Fitting a nanobody to a proline-rich, acidic surface on a DUF4258 protein

The chemical problem at this site is that proline rings and aliphatic side chains sit right beside glutamates, so a binder has to cover greasy surface without leaving carboxylates short of partners. The target is a DUF4258 domain-containing protein from an unclassified Methylobacterium, and the binder is a nanobody, numbered sequentially rather than by an antibody scheme. Every structure and binding outcome here is a computational estimate, and none has been measured.

Target sequence: MRITDGTHALDNLADRALERVWIERTVTEPEVAEPDPKHPERIRAYRSVPERDGRILRVVSVPTEGGVHIITAFLDRSRRRPREVAV

Starting nanobody: QVQLVESGGGLVQAGGSLRLSCAASGSIFSILLMGWYRQAPGKQRELVAVITRNGSTNYADSVEGRSTISSDNAKNTVYLQLSSLKPEDTAVYYCNAFALRRLRRPRLEAYWGQGTQVTVSS

Backbone model:
Amino acid sequence: MRITDGTHALDNLADRALERVWIERTVTEPEVAEPDPKHPERIRAYRSVPERDGRILRVVSVPTEGGVHIITAFLDRSRRRPREVAV
Amino acid sequence: QVQLVESGGGLVQAGGSLRLSCAASGSIFSILLMGWYRQAPGKQRELVAVITRNGSTNYADSVEGRSTISSDNAKNTVYLQLSSLKPEDTAVYYCNAFALRRLRRPRLEAYWGQGTQVTVSS
Repeated sequence: MRITDGTHALDNLADRALERVWIERTVTEPEVAEPDPKHPERIRAYRSVPERDGRILRVVSVPTEGGVHIITAFLDRSRRRPREVAV
Repeated sequence: QVQLVESGGGLVQAGGSLRLSCAASGSIFSILLMGWYRQAPGKQRELVAVITRNGSTNYADSVEGRSTISSDNAKNTVYLQLSSLKPEDTAVYYCNAFALRRLRRPRLEAYWGQGTQVTVSS
């Protein structure tokens, strides 16, 4: 699966405290994936980032002919799952 | 592995209608959404319509009011009814699905059909 980011979604990753490998890992092997409620053609993929104290990374993508195109990526503070609380 | 098979394309006069079908098959998985994209010669593939498993939809502006997407979730099949067709609707229409594959490890993948030609004559 090819991952493209020609929309500037991944610009200045260091300034945003993000690594490309975290984004790629989240898109390909999400812990949770769901359609975006506002834009149902987009998929929200979520994965915890051990390197950032288990914070949840959200990556939003759309399909392309050869894979996916990244729309946005950020650490989602509202989705942090403490290990003591079951969902 | 998900396989998508489109049908229902063809030649139609302007002002006419077509119904496209896409059936998903395979030994897999959670299909999160299905939809239709189209690609005219020399252009990029663009969204036409999408539907989620819970029935939420979105349409491209160019077909809104002239198209209806629907699904039969039991058959993993989506339908696109196109009406008031125009020559600019001429394209190859591709079925798309986002699915989560769960056999060994979860993997999110986008799947595409081979496409069905829609040609609208003036």

The starting design is the current lead until something beats it. The first mutant takes binder Val50 to Lys in CDR2, where the valine rests against target Pro40 and Glu41. Against the target, the lysine form is predicted to perform far worse than the lead. No reliable bound arrangement emerges. A nearby glutamate might seem to invite lysine, but the space probably suits a compact, nonpolar group.

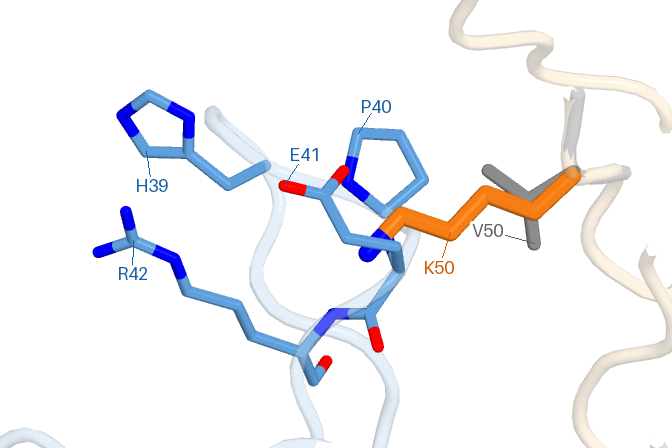
Val50 to Lys, overlaid on the lead's pose near target Pro40 and Glu41, with the old side chain gray, the new one orange and target residues blue. Dashes in these pictures mark polar contacts in a single prediction; the discussion ignores those that don't recur across predictions.

Next is binder Thr52 to Leu, also in CDR2. The threonine touches target Pro35 and Pro40. With leucine present, predicted binding is diminished. Leucine keeps Pro35 but loses Pro40, suggesting that fit matters more here than added hydrophobicity.

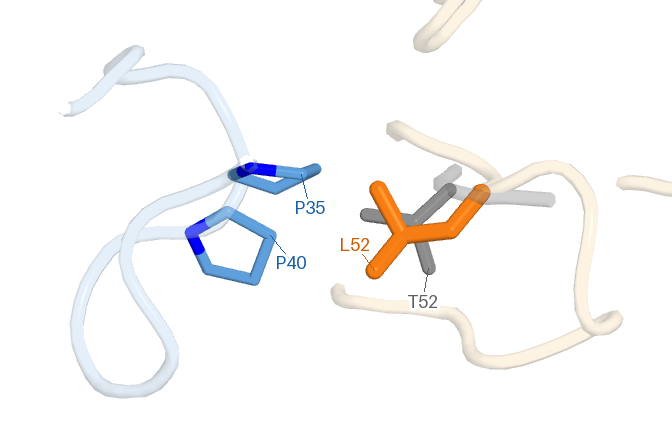
Thr52 to Leu beside target Pro35 and Pro40.

In CDR3, the binder is altered by Arg107 to Lys and Leu108 to Ile together. The arginine forms a salt bridge with target Glu29, while the leucine lies against Pro30 and Ile43 and shares a backbone hydrogen bond with Thr28. The modelled grip is greatly loosened, and no convincing complex forms. Isoleucine branches close to the backbone and might disturb that bond, but either substitution could be responsible.

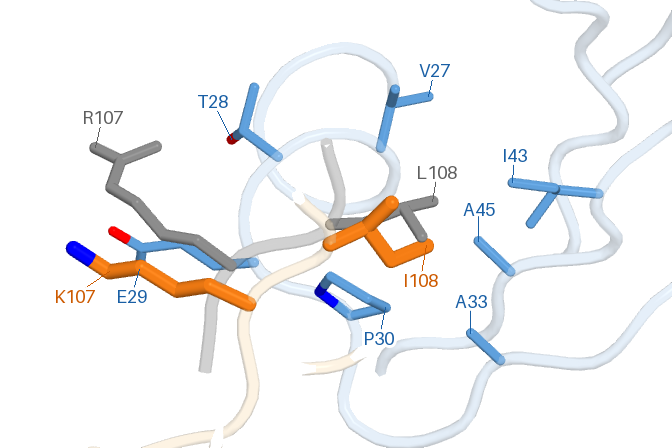
Arg107 to Lys and Leu108 to Ile near target Thr28, Glu29, Pro30 and Ile43.

Another pair is binder Val50 to Thr and Ser56 to Val. Val50 meets target Pro40 and Glu41, whereas Ser56 only grazes Pro40. The double substitution severely compromises predicted affinity. Val56 gains Pro40, but Thr50 retains only Glu41, and binder Leu33 and Ala110 come away from target Pro35 and Pro63, respectively. Polarity at position 50 is a plausible culprit, as with lysine, though this pair cannot establish it.

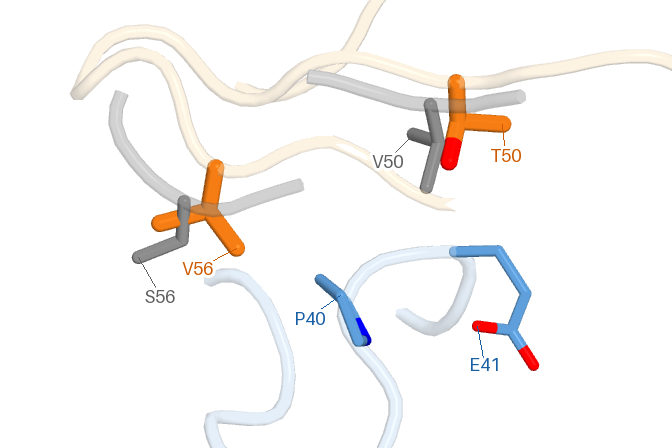
Val50 to Thr and Ser56 to Val at target Pro40 and Glu41.

Now take binder Leu33 to Arg in CDR1, with Arg107 to His. Leu33 contacts target Pro35, Glu41 and Ile43, and Arg107 pairs with Glu29. Carrying both, the binder is predicted to bind better, and it becomes the current lead. Arg33 still lies along Pro35 and Glu41 and adds hydrogen bonds to the backbone of Pro40 and Glu41. His107 hydrogen-bonds to Glu29, while binder Arg105 loses its own salt bridge to that glutamate. Arginine's greasy stem and hydrogen-donating tip look well suited to this patch, but the credit belongs to the pair.

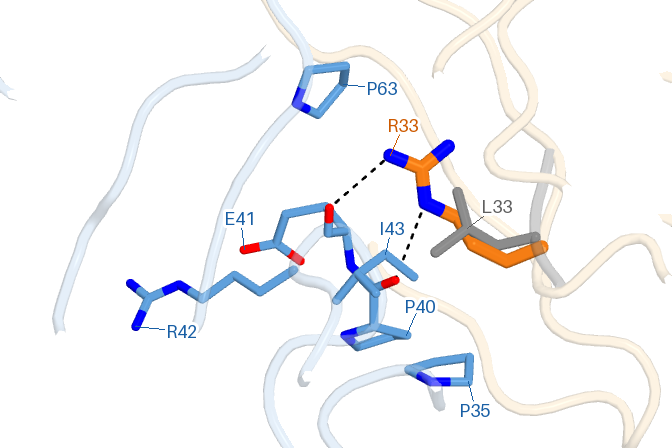
Leu33 to Arg among target Pro35, Pro40, Glu41 and Ile43.

Binder Arg33 to Glu then reverses the charge of the side chain bonded to the backbone of target Pro40 and Glu41. The computed verdict is that this seems to hurt binding badly. The mutant has no dependable docked structure. Glutamate cannot donate those hydrogen bonds, and it probably repels Glu41 as well.

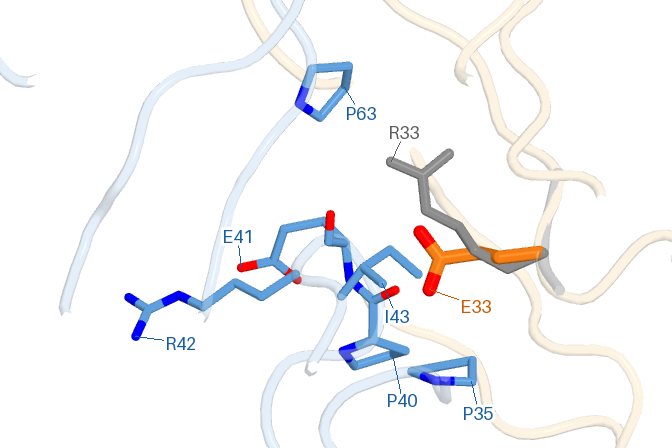
Arg33 to Glu, overlaid on the lead's pose near target Pro35, Pro40 and Glu41.

Binder Leu108 to Asn replaces the residue that touches target Pro30 and Ile43 and pairs its backbone with Thr28. This form is expected to perform worse than the lead. Asparagine keeps Pro30 and bonds to the backbone of Val27, but gives up Thr28 and Ile43. Neighbors shift too: binder Leu32 leaves target Ala33 and Ile43, which binder Phe98 and Arg33 respectively pick up, and Arg33 leaves Pro35. Leucine's shape and nonpolar character apparently seat this region better.

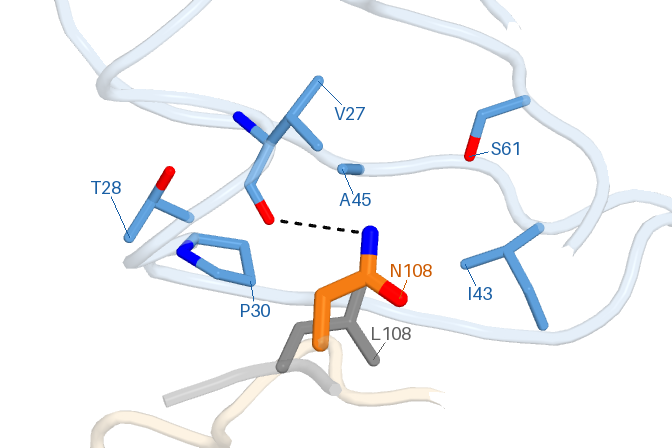
Leu108 to Asn near target Val27, Thr28, Pro30 and Ile43.

Binder Leu100 to Val shortens a CDR3 side chain that only skims target Pro30. With valine in place, predicted binding appears essentially unaffected, so the lead stands. Valine brushes Ala33 instead, and target Glu29 trades its hydrogen bond with binder His107 for a salt bridge with Arg105. Position 100 seems peripheral.

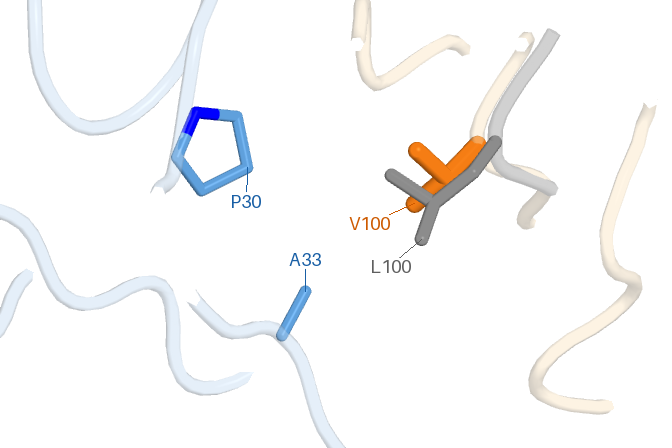
Leu100 to Val near target Pro30 and Ala33.

Further along CDR3, the binder is altered by Ala110 to Pro, where alanine touches only target Pro63. The modelled grip is tightened, making this the current lead, with Arg33 and His107 retained. Proline keeps Pro63 and also reaches Met1, Gly67 and Val68. The gain comes despite His107 losing its bond to target Glu29 and Leu108 slipping off Ile43. The ring probably fills a nonpolar hollow, and it may also stiffen the loop.

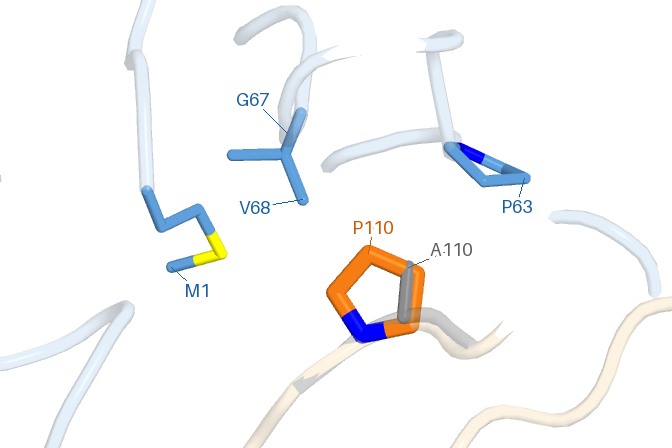
Ala110 to Pro against target Met1, Pro63, Gly67 and Val68.

Binder His107 to Arg restores the original residue at a position now only lightly touching target Thr28 and Glu29. The substitution leaves predicted affinity about where it is, and histidine stays. Arginine is just as loosely engaged and does not recover its salt bridge. That hints that Arg33 drove the earlier paired gain, although Pro110 has since changed the context.

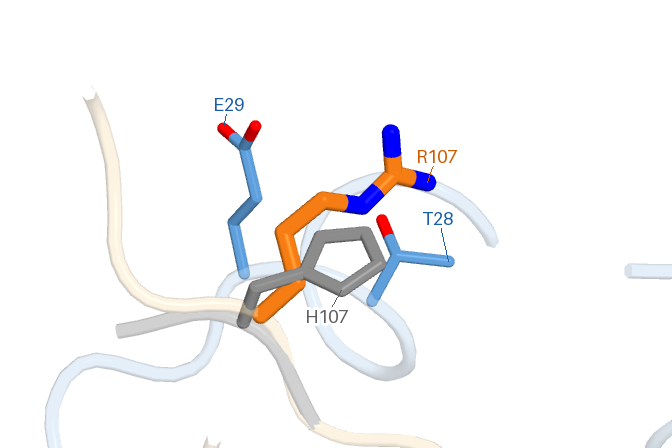
His107 to Arg beside target Thr28 and Glu29.

Back in CDR2, binder Ser56 to Asp puts a charge where serine scarcely reaches target Pro40. Carrying aspartate, the binder is predicted to bind much like the lead, which keeps its serine. Asp56 makes contact with Pro37, presumably at an edge exposed enough to keep the charge in water.

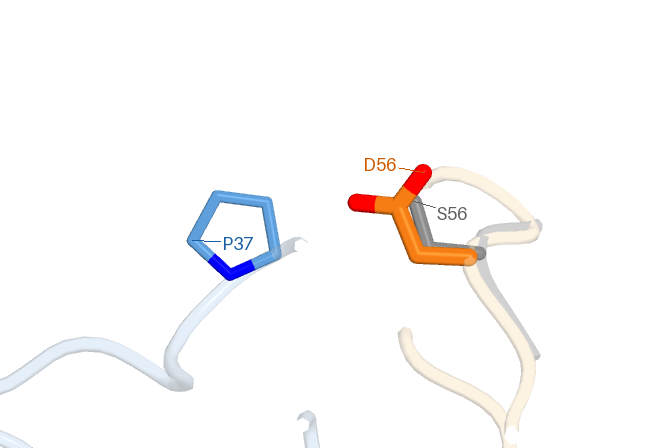
Ser56 to Asp next to target Pro37.

Next door, binder Thr57 to Ile changes another residue in glancing contact with target Pro40. By the calculation, this seems not to matter for binding, and it is not kept. Isoleucine hardly reaches Pro40 either, so its extra nonpolar surface probably goes unused.

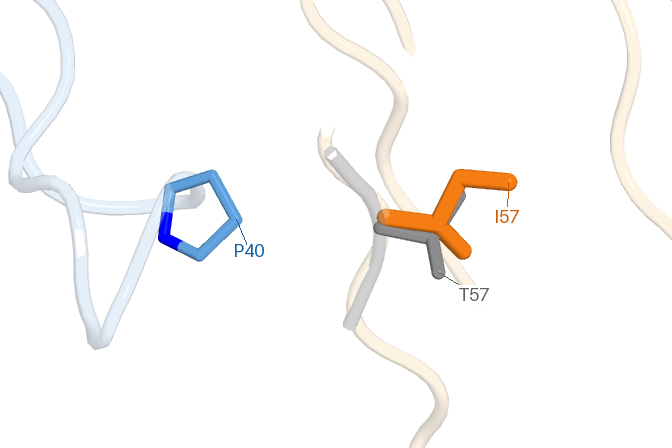
Thr57 to Ile near target Pro40.

The following mutant combines binder Asn96 to Thr and Phe98 to Ile in CDR3. Asn96 sits against target Pro63, and the Phe98 ring nestles among Ile43, Val62, Pro63 and Val68. This form is predicted to perform far worse than the lead, with no trustworthy binding geometry. Losing a broad aromatic ring from a hydrophobic cluster is an obvious suspect, but the effect of Thr96 cannot be separated out.

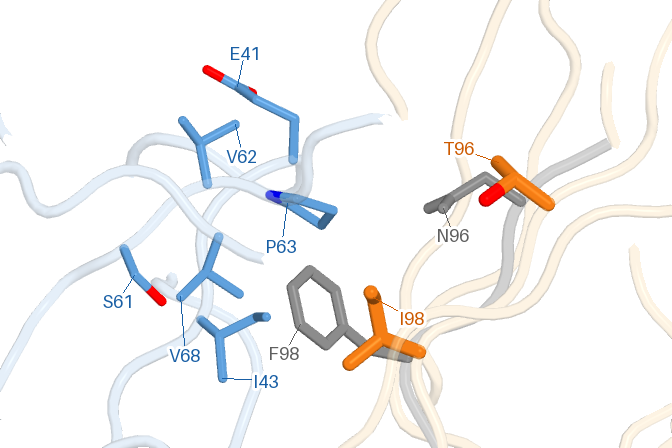
Asn96 to Thr and Phe98 to Ile near target Ile43, Val62, Pro63 and Val68.

Binder Asn58 to Asp comes together with Pro106 to Phe. Asn58, in CDR2, leans on target Pro40 and hydrogen-bonds to Glu41, while Pro106, in CDR3, just brushes Thr28 and Glu29. With both present, predicted binding is sharply diminished, and the placement of the binder becomes uncertain. Aspartate would replace a hydrogen-bond donor with a like charge beside Glu41, though the bulky phenylalanine may contribute too.

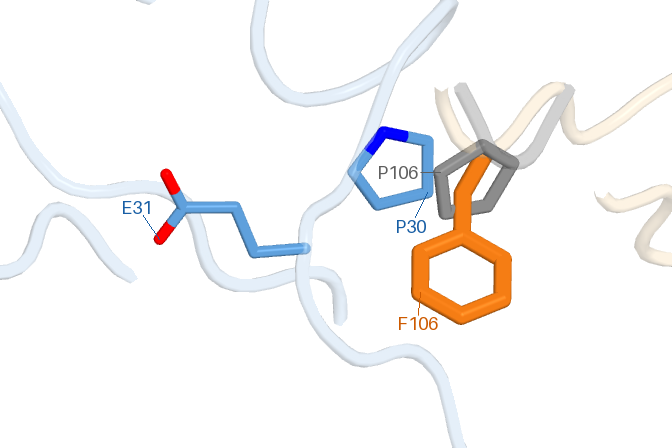
Pro106 to Phe near target Pro30 and Glu31.

The binder is next altered by Arg105 to Lys. In the lead's model, this CDR3 arginine again forms a salt bridge with target Glu29, but also sits close to the like-charged Arg47. The predicted grip is kept about as it was, so arginine remains. Lysine makes only faint contact with Glu29, and losing the attraction and the repulsion together may roughly cancel out.

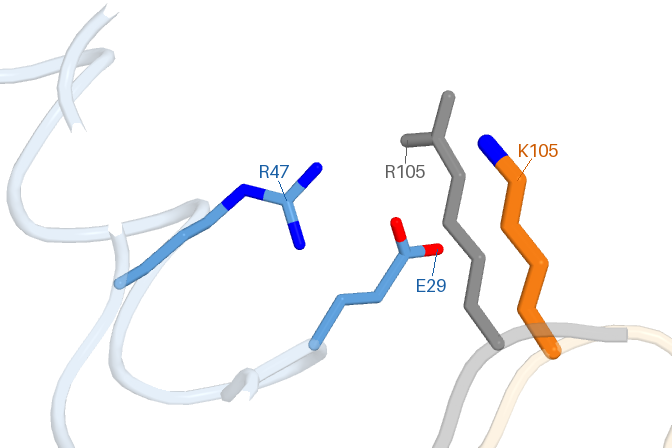
Arg105 to Lys near target Glu29 and Arg47.

Binder Pro106 to Leu changes the residue that skims target Thr28 and Glu29, this time alone. The substitution boosts predicted affinity and gives a new lead. Leucine comes near Pro30, Glu31 and Val85 as well, but all its contacts are light and do not really explain the gain. Removing proline's backbone restraint may let the loop settle better.

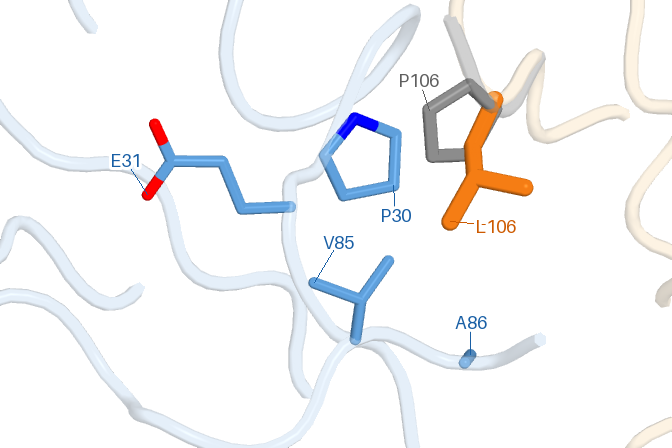
Pro106 to Leu near target Pro30, Glu31 and Val85.

That mutant is the best overall, carrying Leu33 to Arg, Pro106 to Leu, Arg107 to His and Ala110 to Pro. It is predicted to bind far better than the starting design, with a confidently modelled interface.

Final nanobody: QVQLVESGGGLVQAGGSLRLSCAASGSIFSILRMGWYRQAPGKQRELVAVITRNGSTNYADSVEGRSTISSDNAKNTVYLQLSSLKPEDTAVYYCNAFALRRLRRLHLEPYWGQGTQVTVSS

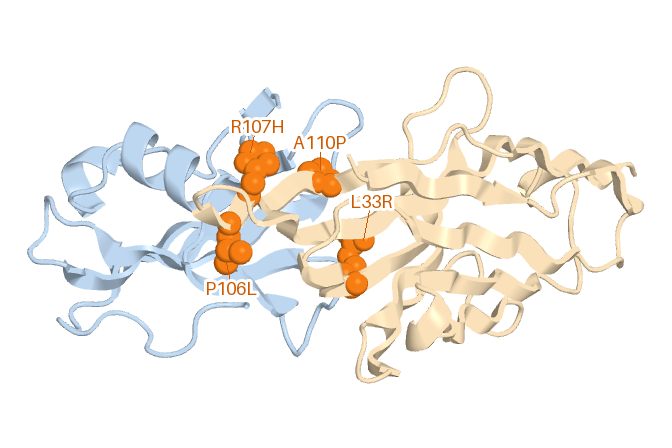
The final complex, with the target pale blue, the binder pale orange and side chains that differ from the start as orange spheres.

The predictions favor a binder that covers the target's nonpolar patch around Pro63 and Val68 with Phe98 and Pro110, and satisfies its Pro40 and Glu41 loop with hydrogen-bond donors at Arg33 and Asn58. They also favor compact Val50 and Thr52 against the target's prolines, Leu108 against Pro30 with its backbone paired to Thr28, and leucine over proline at 106. Binder Leu32, Tyr37, Arg45, Leu47 and Trp112 contribute contacts but are untested, and the support for Phe98 and Asn58 comes from paired substitutions.

Binder positions 56, 57, 100, 105 and 107 tolerate the single substitutions tried, and a salt bridge to target Glu29 looks dispensable. What the models argue against is negative charge facing Glu41, lysine at 50, leucine at 52, asparagine at 108 and, more tentatively, giving up the aromatic ring at 98.